Mutating an antibody Fv against a phosphopantetheine-binding protein

The target is a phosphopantetheine-binding protein from Ktedonobacter.

Target sequence: MAKDSGQATVSSRVYEILRPYAEGIALTPETHLSDDLNIDSIELVEVGVALEKEFSNKRFTITGLKSCPTVQDLVKLVEQTVAAEQVQSV

Starting Fv, numbered sequentially along each chain: VH: EVKLQESGAELVKPGASVKLSCKASGYISTSSKMDWVKQRPGQGLEWIGNIKLRNGNTNYNEKFKNKATLTVDTSSSTAYMQLSSLTSDDSAVYYCARRQLVFSDDGARLEVFWGQGTSVTVSS VL: DIVMTQSQKFMSTSVGDRVSITCKASQNVDFFLSWYQQKPGKSPKPLIYWASNRYTGVPDRFTGSRSGTDFTLTISNVQSEDLADYFCEQKYSRQATFGAGTKLELK

Co-folded model of the target and the binder:
Amino acid sequence: MAKDSGQATVSSRVYEILRPYAEGIALTPETHLSDDLNIDSIELVEVGVALEKEFSNKRFTITGLKSCPTVQDLVKLVEQTVAAEQVQSV
Amino acid sequence: EVKLQESGAELVKPGASVKLSCKASGYISTSSKMDWVKQRPGQGLEWIGNIKLRNGNTNYNEKFKNKATLTVDTSSSTAYMQLSSLTSDDSAVYYCARRQLVFSDDGARLEVFWGQGTSVTVSS
Amino acid sequence: DIVMTQSQKFMSTSVGDRVSITCKASQNVDFFLSWYQQKPGKSPKPLIYWASNRYTGVPDRFTGSRSGTDFTLTISNVQSEDLADYFCEQKYSRQATFGAGTKLELK
């Protein structure tokens, strides 16, 4: 995930996890996961599993993920989770 | 329990259109998607596309983008697929399928439900 | 597009055998790989999701595994009712794709 400097931001890593859902749509902080990326509840769980692989000692619950309607909301959740104690798994 | 009931077999002429239906019954999350899959006789499965039952948003396989049109009637939990400009290559069984999450003490589990298939035969 | 290759179109087996059916993805699909069983005239029956999880009601003689982009469905102690076609499917991208299938036949 990290490139040249090994200092990939949490934001950039989340954007890369969302990329397969975007299909050529520009991802912005305001992009809605459900309405713009057409992510359903099962796919949201699958995003959670991908996040757990990317941030290997962190857990992302479905309840937490559902509270994130936009890309910015998801990035903030992941930033908070990385900075804090492990959350319940999805 | 989710059940998917597909419309009956179709015998149609080349150049015509046909509209297939897939009615979901039982517990249904409106945020999930209905997938459509084609299977020609003796051949494998081809994914056509899907549609979110809640809002009608679609994703299409590029191969089928100009062949299939997916719609939904949310109030009746029925998904539709219209196939246009039919040719013999469109003769196949068409399935609808839908995934669902189930949560238990052991965590999340996927379930998937398939319709019984609709046979479409295109003949001159 | 992500191509799913099942290199063995046919496999012959006997009741009681252990068989392995393979599926290779042309690129990374993570673990978002499913296996289905299909008998003539029937809808596909779900077997495995997320590479290795059995669907409810699937006997434990069916196991799925992953090594990178190589996926394997293993059937231990094959039963006569296991004689069918087997397909893999990826749903990593928005554009789901299926393997061409492997027919399991009795010797």

All structures and effects on binding described here are computed predictions, not measurements.

Problem 1. Heavy-chain S32 grazes target D40, heavy-chain N57 grazes target D35 and N38, and light-chain F32 rests against target E46. Do heavy-chain S32->T and N57->F with light-chain F32->D compromise predicted binding?

Solution. Yes, severely, and the starting design remains the baseline. The variant cannot be placed on the target with confidence. An aspartate beside target E46 may be repelled, though any of the three mutations could contribute.

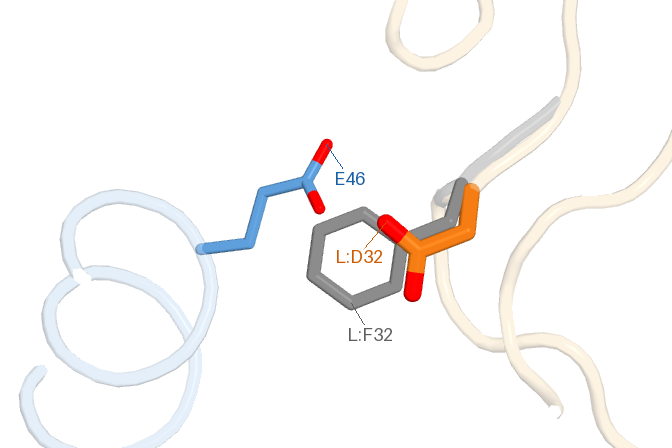
Light-chain F32->D near target E46, overlaid on the earlier pose, with the old side chain gray, the new one orange and the target's residues blue. Throughout, dashed lines are the polar contacts of just the one model drawn; only those that persist from model to model count as bonds in the text.

Problem 2. Light-chain Y92 lies against target P20. Were the binder to carry Y92->I, how would it fare relative to the baseline?

Solution. Likely better, and this becomes the baseline. The isoleucine only brushes target E46, but the pose shifts. Heavy-chain N55 and N57 engage target N38 and heavy-chain L101 reaches target S41, while heavy-chain K33 and K52 lose some contacts. The gain may come from this repositioning.

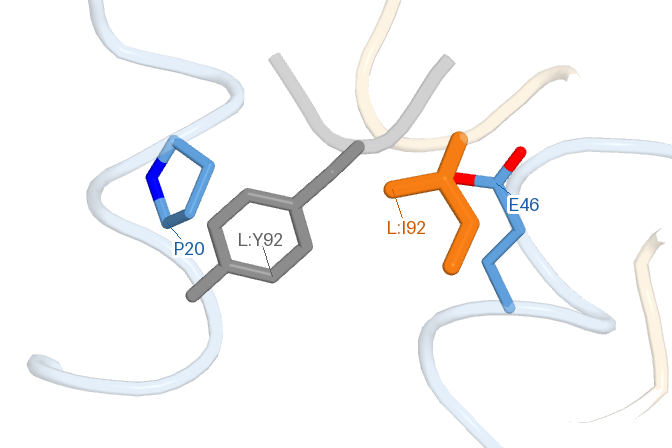
Light-chain Y92->I with target P20 and E46.

Problem 3. Heavy-chain R99 and Q100 lightly touch target I42, while light-chain D30 contacts target V49 and forms a salt bridge with K53. How do heavy-chain R99->W and Q100->Y with light-chain D30->I look for binding?

Solution. Very poor: predicted binding deteriorates sharply, and the baseline stays. None of the new residues holds a steady contact, and heavy-chain K33 and K52 lose contacts in the target's S34 to N38 stretch. Added bulk in CDR-H3 and the lost salt bridge are both plausible causes.

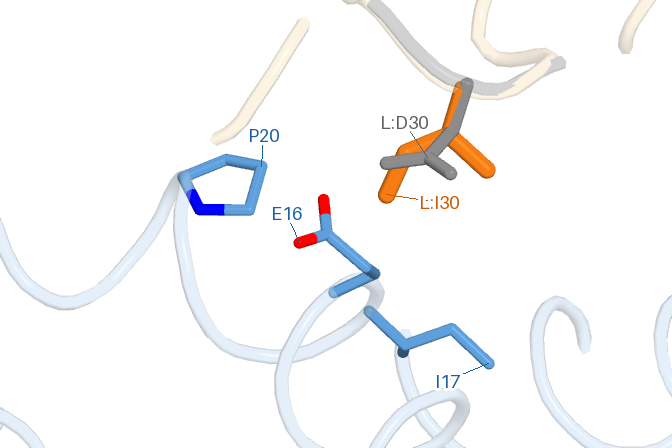
Light-chain D30->I with target E16, I17 and P20, the old binder overlaid on the new pose.

Problem 4. Light-chain F32 covers V45, E46 and V49 on a target helix. Would F32->V be considered an affinity-maturing change?

Solution. No, it greatly erodes predicted affinity and is dropped. Valine just reaches target E46. Despite some new contacts elsewhere, heavy-chain bonds to target S34, D35 and N38 disappear. Being hydrophobic is apparently not enough here: the ring's size probably helps seat the binder on the helix.

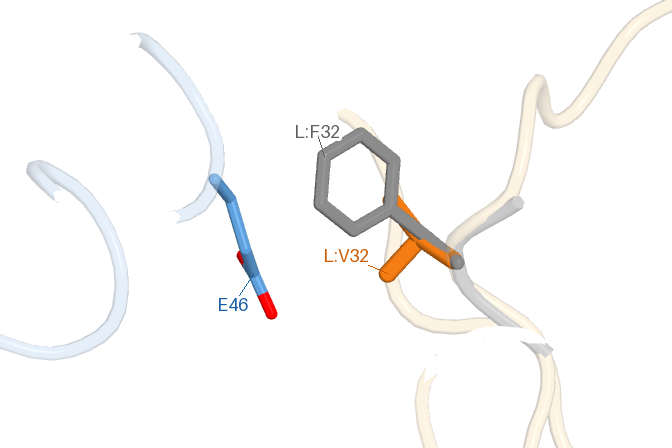
Light-chain F32->V with target E46, the old binder overlaid on the new pose.

Problem 5. Heavy-chain L101, in CDR-H3, sits against target S41 and I42. Does L101->E compromise binding?

Solution. Yes, predicted binding is badly compromised, so leucine stays. The glutamate hydrogen-bonds to target S41 but gives up I42, and heavy-chain F103 leaves target I62. A hydrogen bond seems poor compensation for putting a charge on a hydrophobic patch.

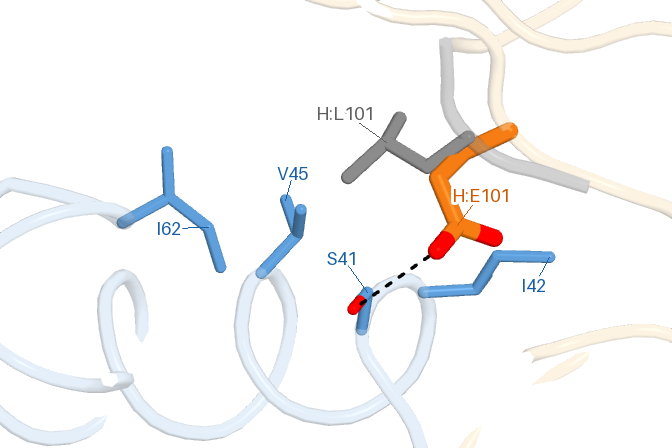
Heavy-chain L101->E among target S41, I42, V45 and I62.

Problem 6. Heavy-chain N55 hydrogen-bonds to target N38, which heavy-chain N57 also touches, and the backbone of light-chain S93 bonds to target E46. Were the binder to carry heavy-chain N55->S and N57->Y with light-chain S93->P, how would it fare?

Solution. Likely worse than the baseline, which stands. The tyrosine keeps target N38 and bonds to E23, and the proline meets target P20 and Y21. However, the serine loses its hold, and proline has no backbone NH to offer target E46. Those lost bonds may outweigh the gains.

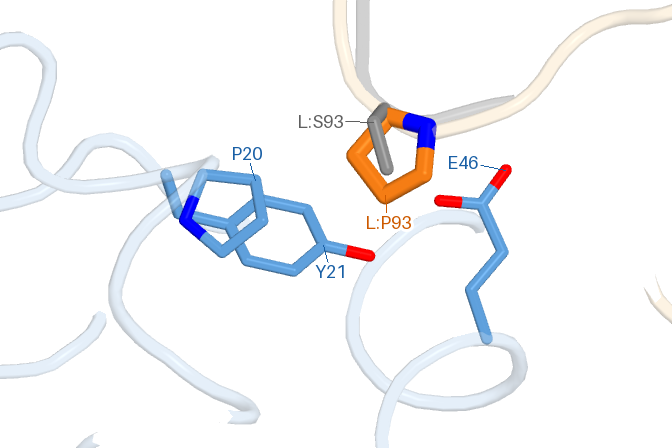
Light-chain S93->P with target P20, Y21 and E46.

Problem 7. Heavy-chain S31 skims target D40, and heavy-chain K33 bonds to the target's N38 backbone and pairs with E43. Light-chain S93 bonds through its backbone to target E46. How do heavy-chain S31->D and K33->Q with light-chain S93->E look for binding?

Solution. Promising: predicted binding improves, and all three enter the baseline. The aspartate hydrogen-bonds to target S41, despite the like charge of nearby D40. The glutamine bonds to target D40 and touches I42, while heavy-chain K52 now forms salt bridges with target D40 and E43. The glutamate keeps the backbone bond and adds target P20. The reorganized polar network may explain the gain, but no single mutation can be credited.

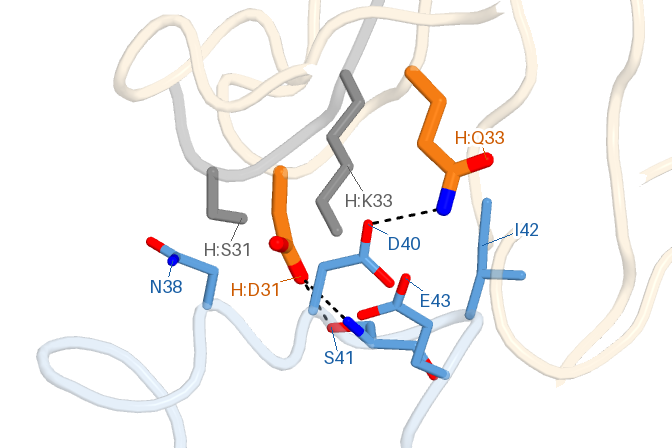
Heavy-chain K33->Q and S31->D with target N38, D40, S41, I42 and E43.

Problem 8. Heavy-chain Q100 grazes target I42, and light-chain F31 contacts target V49. Light-chain R94 bonds to the target backbone at Y21, L37 and N38 and pairs with E43. Would heavy-chain Q100->K with light-chain F31->L and R94->E be considered affinity-maturing?

Solution. No, this step erodes predicted affinity and is set aside. The lysine remains marginal and the leucine loses target V49. The glutamate forfeits the arginine's backbone bonds and faces the like charge of target E43, making charge reversal the leading suspect.

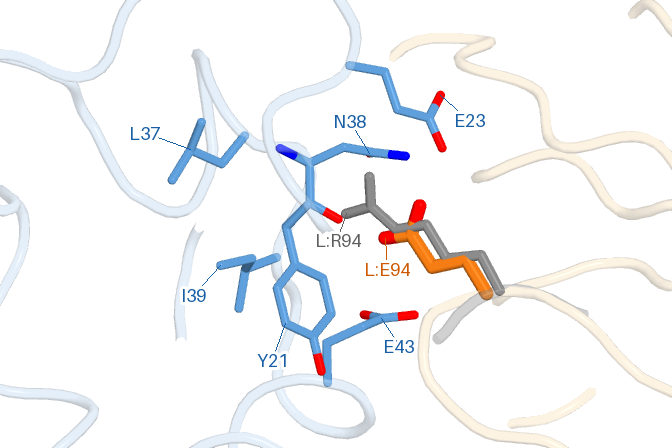
Light-chain R94->E with target Y21, E23, L37, N38, I39 and E43.

Problem 9. Heavy-chain N55 bonds to target N38, heavy-chain F103 spans target S41, I62 and K66, and light-chain I92 brushes target E46. Do heavy-chain N55->R and F103->I with light-chain I92->P compromise binding?

Solution. Yes, modelled binding is compromised, and the baseline holds. The arginine trades target N38 for a salt bridge with D35, the isoleucine retains only target I62, and the proline makes no lasting contact. Light-chain contacts with target V45 and V49 also thin out, so reduced packing may be responsible.

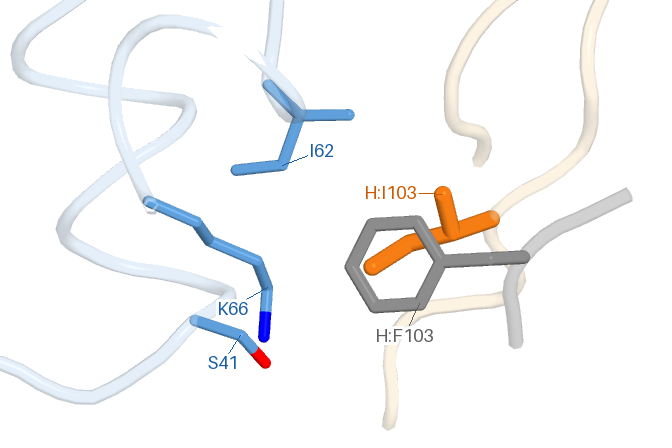
Heavy-chain F103->I with target S41, I62 and K66.

Problem 10. Heavy-chain R54 hydrogen-bonds to target S34, light-chain L33 has no stable target contact, and light-chain I92 brushes target E46. Were the binder to carry heavy-chain R54->N with light-chain L33->V and I92->Y, how would it fare?

Solution. Likely better, and all three join the baseline. The restored tyrosine returns to target P20, while neither the asparagine nor the valine engages the target. The pose shifts, bringing heavy-chain R99 against target I42 and easing heavy-chain D31 away from target D40. Since removing this tyrosine helps in step 2, either its value depends on context or the other mutations supply the gain.

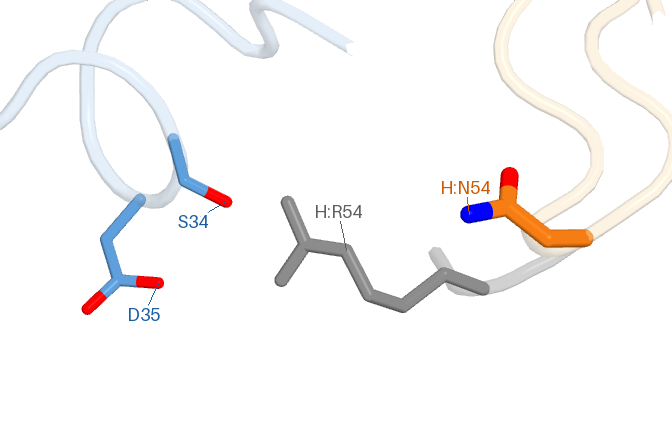
Heavy-chain R54->N with target S34 and D35.

Problem 11. Light-chain F31 lies across target V49, A50 and K53. How does F31->K look for binding?

Solution. Unremarkable, with predicted binding about the same, so the baseline stays. Lysine only skims target V49, and heavy-chain R99 loses target I42 and E46. Light-chain D30 and F32 gain contacts along the same helix, which may compensate.

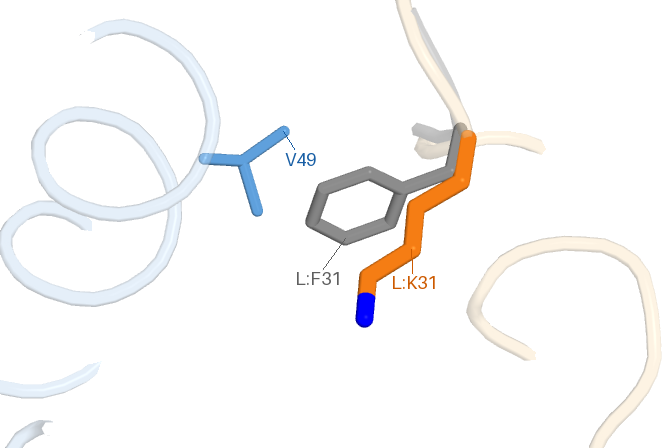
Light-chain F31->K with target V49, the old binder overlaid on the new pose.

Problem 12. Heavy-chain A108, in CDR-H3, touches target V45. Would A108->V be considered an affinity-maturing change?

Solution. No, predicted affinity stays flat, and alanine is kept. Valine meets the same target residue, so its extra methyl groups apparently add little.

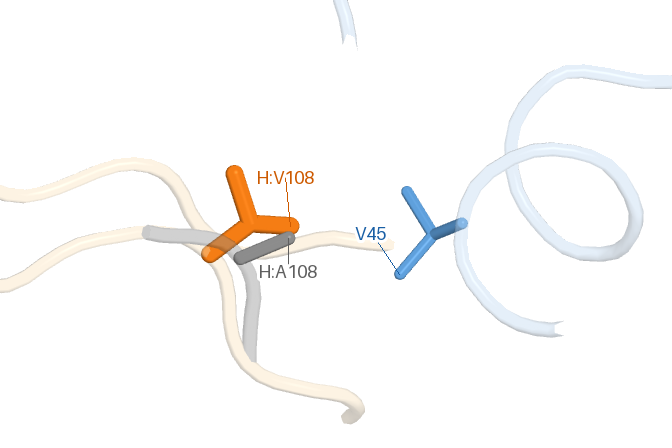
Heavy-chain A108->V with target V45.

Problem 13. Heavy-chain F103 rests on target I62, heavy-chain S104 has no lasting contact, and light-chain F31 covers target V49, A50 and K53. Do heavy-chain F103->Y and S104->T with light-chain F31->K compromise binding?

Solution. No, predicted binding is intact but no better, and the baseline is unchanged. The tyrosine keeps target I62 and hydrogen-bonds to K66, the threonine stays unengaged, and the lysine again skims target V49. Light-chain D30 gains a salt bridge with target K53 as heavy-chain R99 loses one with target E46, so gains and losses may cancel.

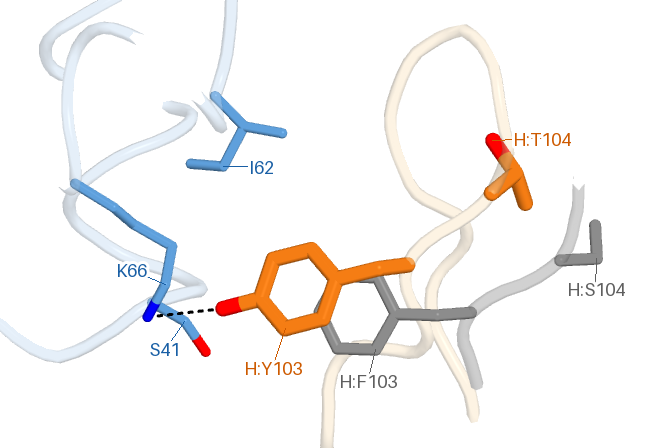
Heavy-chain F103->Y and S104->T with target S41, I62 and K66, the old binder overlaid on the new pose.

Problem 14. Heavy-chain S104, in CDR-H3, has no consistent partner on the target. Were the binder to carry S104->T alone, how would it fare?

Solution. Likely on par with the baseline, which is retained. Threonine finds no partner either, probably explaining the lack of effect.

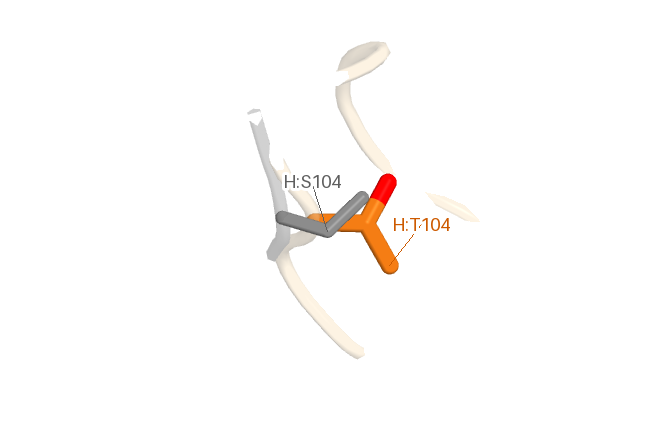
Heavy-chain S104->T, with no target residue near enough to draw.

Problem 15. Heavy-chain F103 contacts target I62, while heavy-chain G107 and E111 make no steady contact. How do heavy-chain F103->Y, G107->T and E111->L look for binding?

Solution. Unremarkable: computed binding hardly changes, and none is adopted. The tyrosine keeps target I62, the threonine grazes target R59 and I62, and the leucine stays unengaged. Heavy-chain D106 gains a hydrogen bond to target T63, perhaps offset by heavy-chain D31 again approaching target D40.

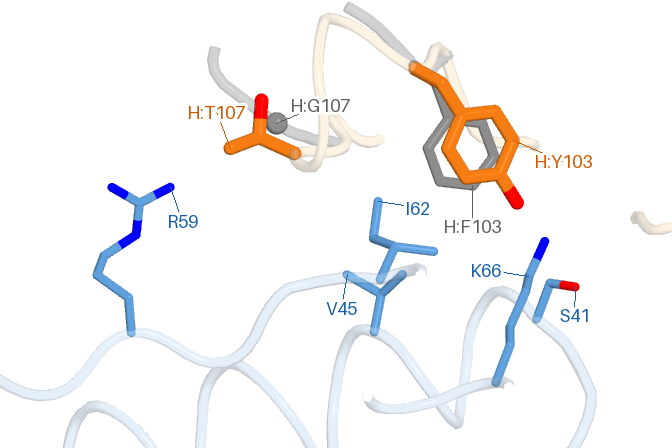
Heavy-chain F103->Y and G107->T with target S41, V45, R59, I62 and K66.

Problem 16. Heavy-chain G107 has no firm contact with the target. Would G107->T alone be considered affinity-maturing?

Solution. No, expected affinity stays flat, and glycine remains. The threonine does not engage the target, and a salt bridge that appears between light-chain E93 and target R19 brings no evident benefit.

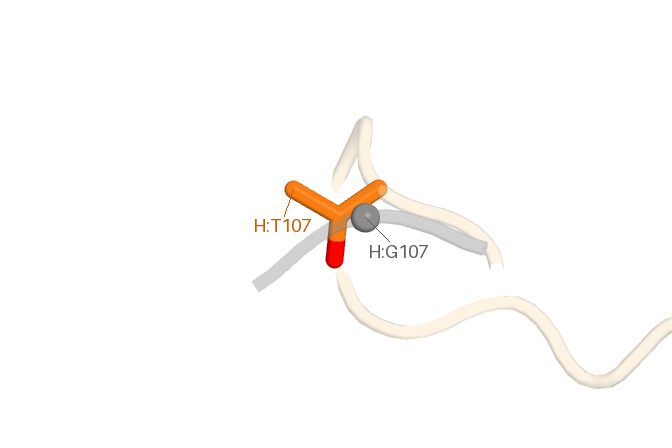
Heavy-chain G107->T, with no target residue near enough to draw.

Problem 17. Heavy-chain A108 sits against target V45. Does A108->I compromise binding?

Solution. No, predicted binding is about the same, and the baseline stands. Isoleucine reaches both target V45 and I62, but heavy-chain F103 loses target I62, so one contact seems simply to replace another.

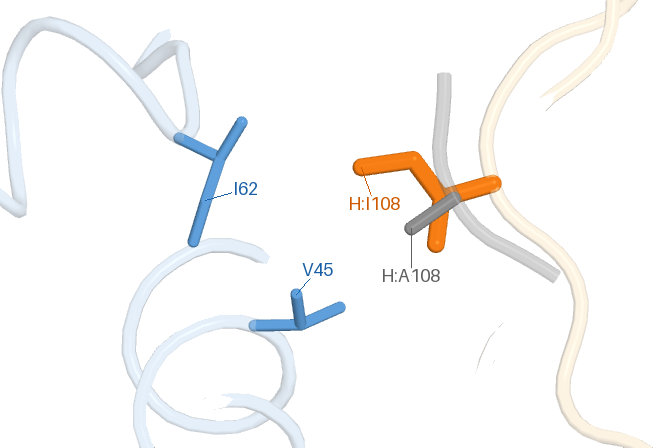
Heavy-chain A108->I with target V45 and I62.

The best design is the baseline from step 10, predicted to bind far better than the start, with a confidently modelled interface. It carries heavy-chain S31->D, K33->Q and R54->N and light-chain L33->V and S93->E.

Final sequence: VH: EVKLQESGAELVKPGASVKLSCKASGYISTDSQMDWVKQRPGQGLEWIGNIKLNNGNTNYNEKFKNKATLTVDTSSSTAYMQLSSLTSDDSAVYYCARRQLVFSDDGARLEVFWGQGTSVTVSS VL: DIVMTQSQKFMSTSVGDRVSITCKASQNVDFFVSWYQQKPGKSPKPLIYWASNRYTGVPDRFTGSRSGTDFTLTISNVQSEDLADYFCEQKYERQATFGAGTKLELK

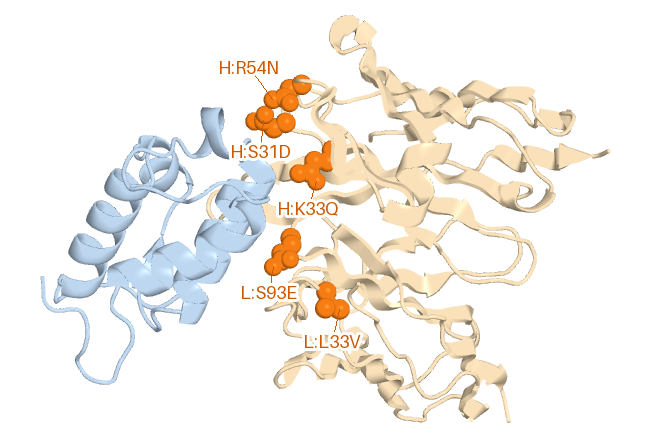
The final complex, with the target pale blue, the binder pale orange and side chains that differ from the start as orange spheres.

The predictions favor hydrophobic cover for the target helix bearing I42, V45, E46 and V49, supplied by heavy-chain L101 and light-chain F32 and W50. Single mutations give the clearest warnings: avoid an acid at heavy-chain 101 and a small side chain in place of the light-chain F32 ring.

Around this patch, the favored design meets the target's acids with positive charges: heavy-chain K52 at target D40 and E43, heavy-chain R99 at target E46, and light-chain R94 at target E23 and E43. Heavy-chain D31, Q33 and N55 add hydrogen bonds to target S41, D40 and N38, respectively. Grouped mutations argue more tentatively against an acid at light-chain 94, proline at light-chain 92 or 93, bulky aromatics at heavy-chain 99 and 100, and replacing heavy-chain N55. Heavy-chain 103 accepts phenylalanine or tyrosine against target I62 and light-chain 31 tolerates lysine, while larger side chains at heavy-chain 104, 107 and 108 bring no predicted gain.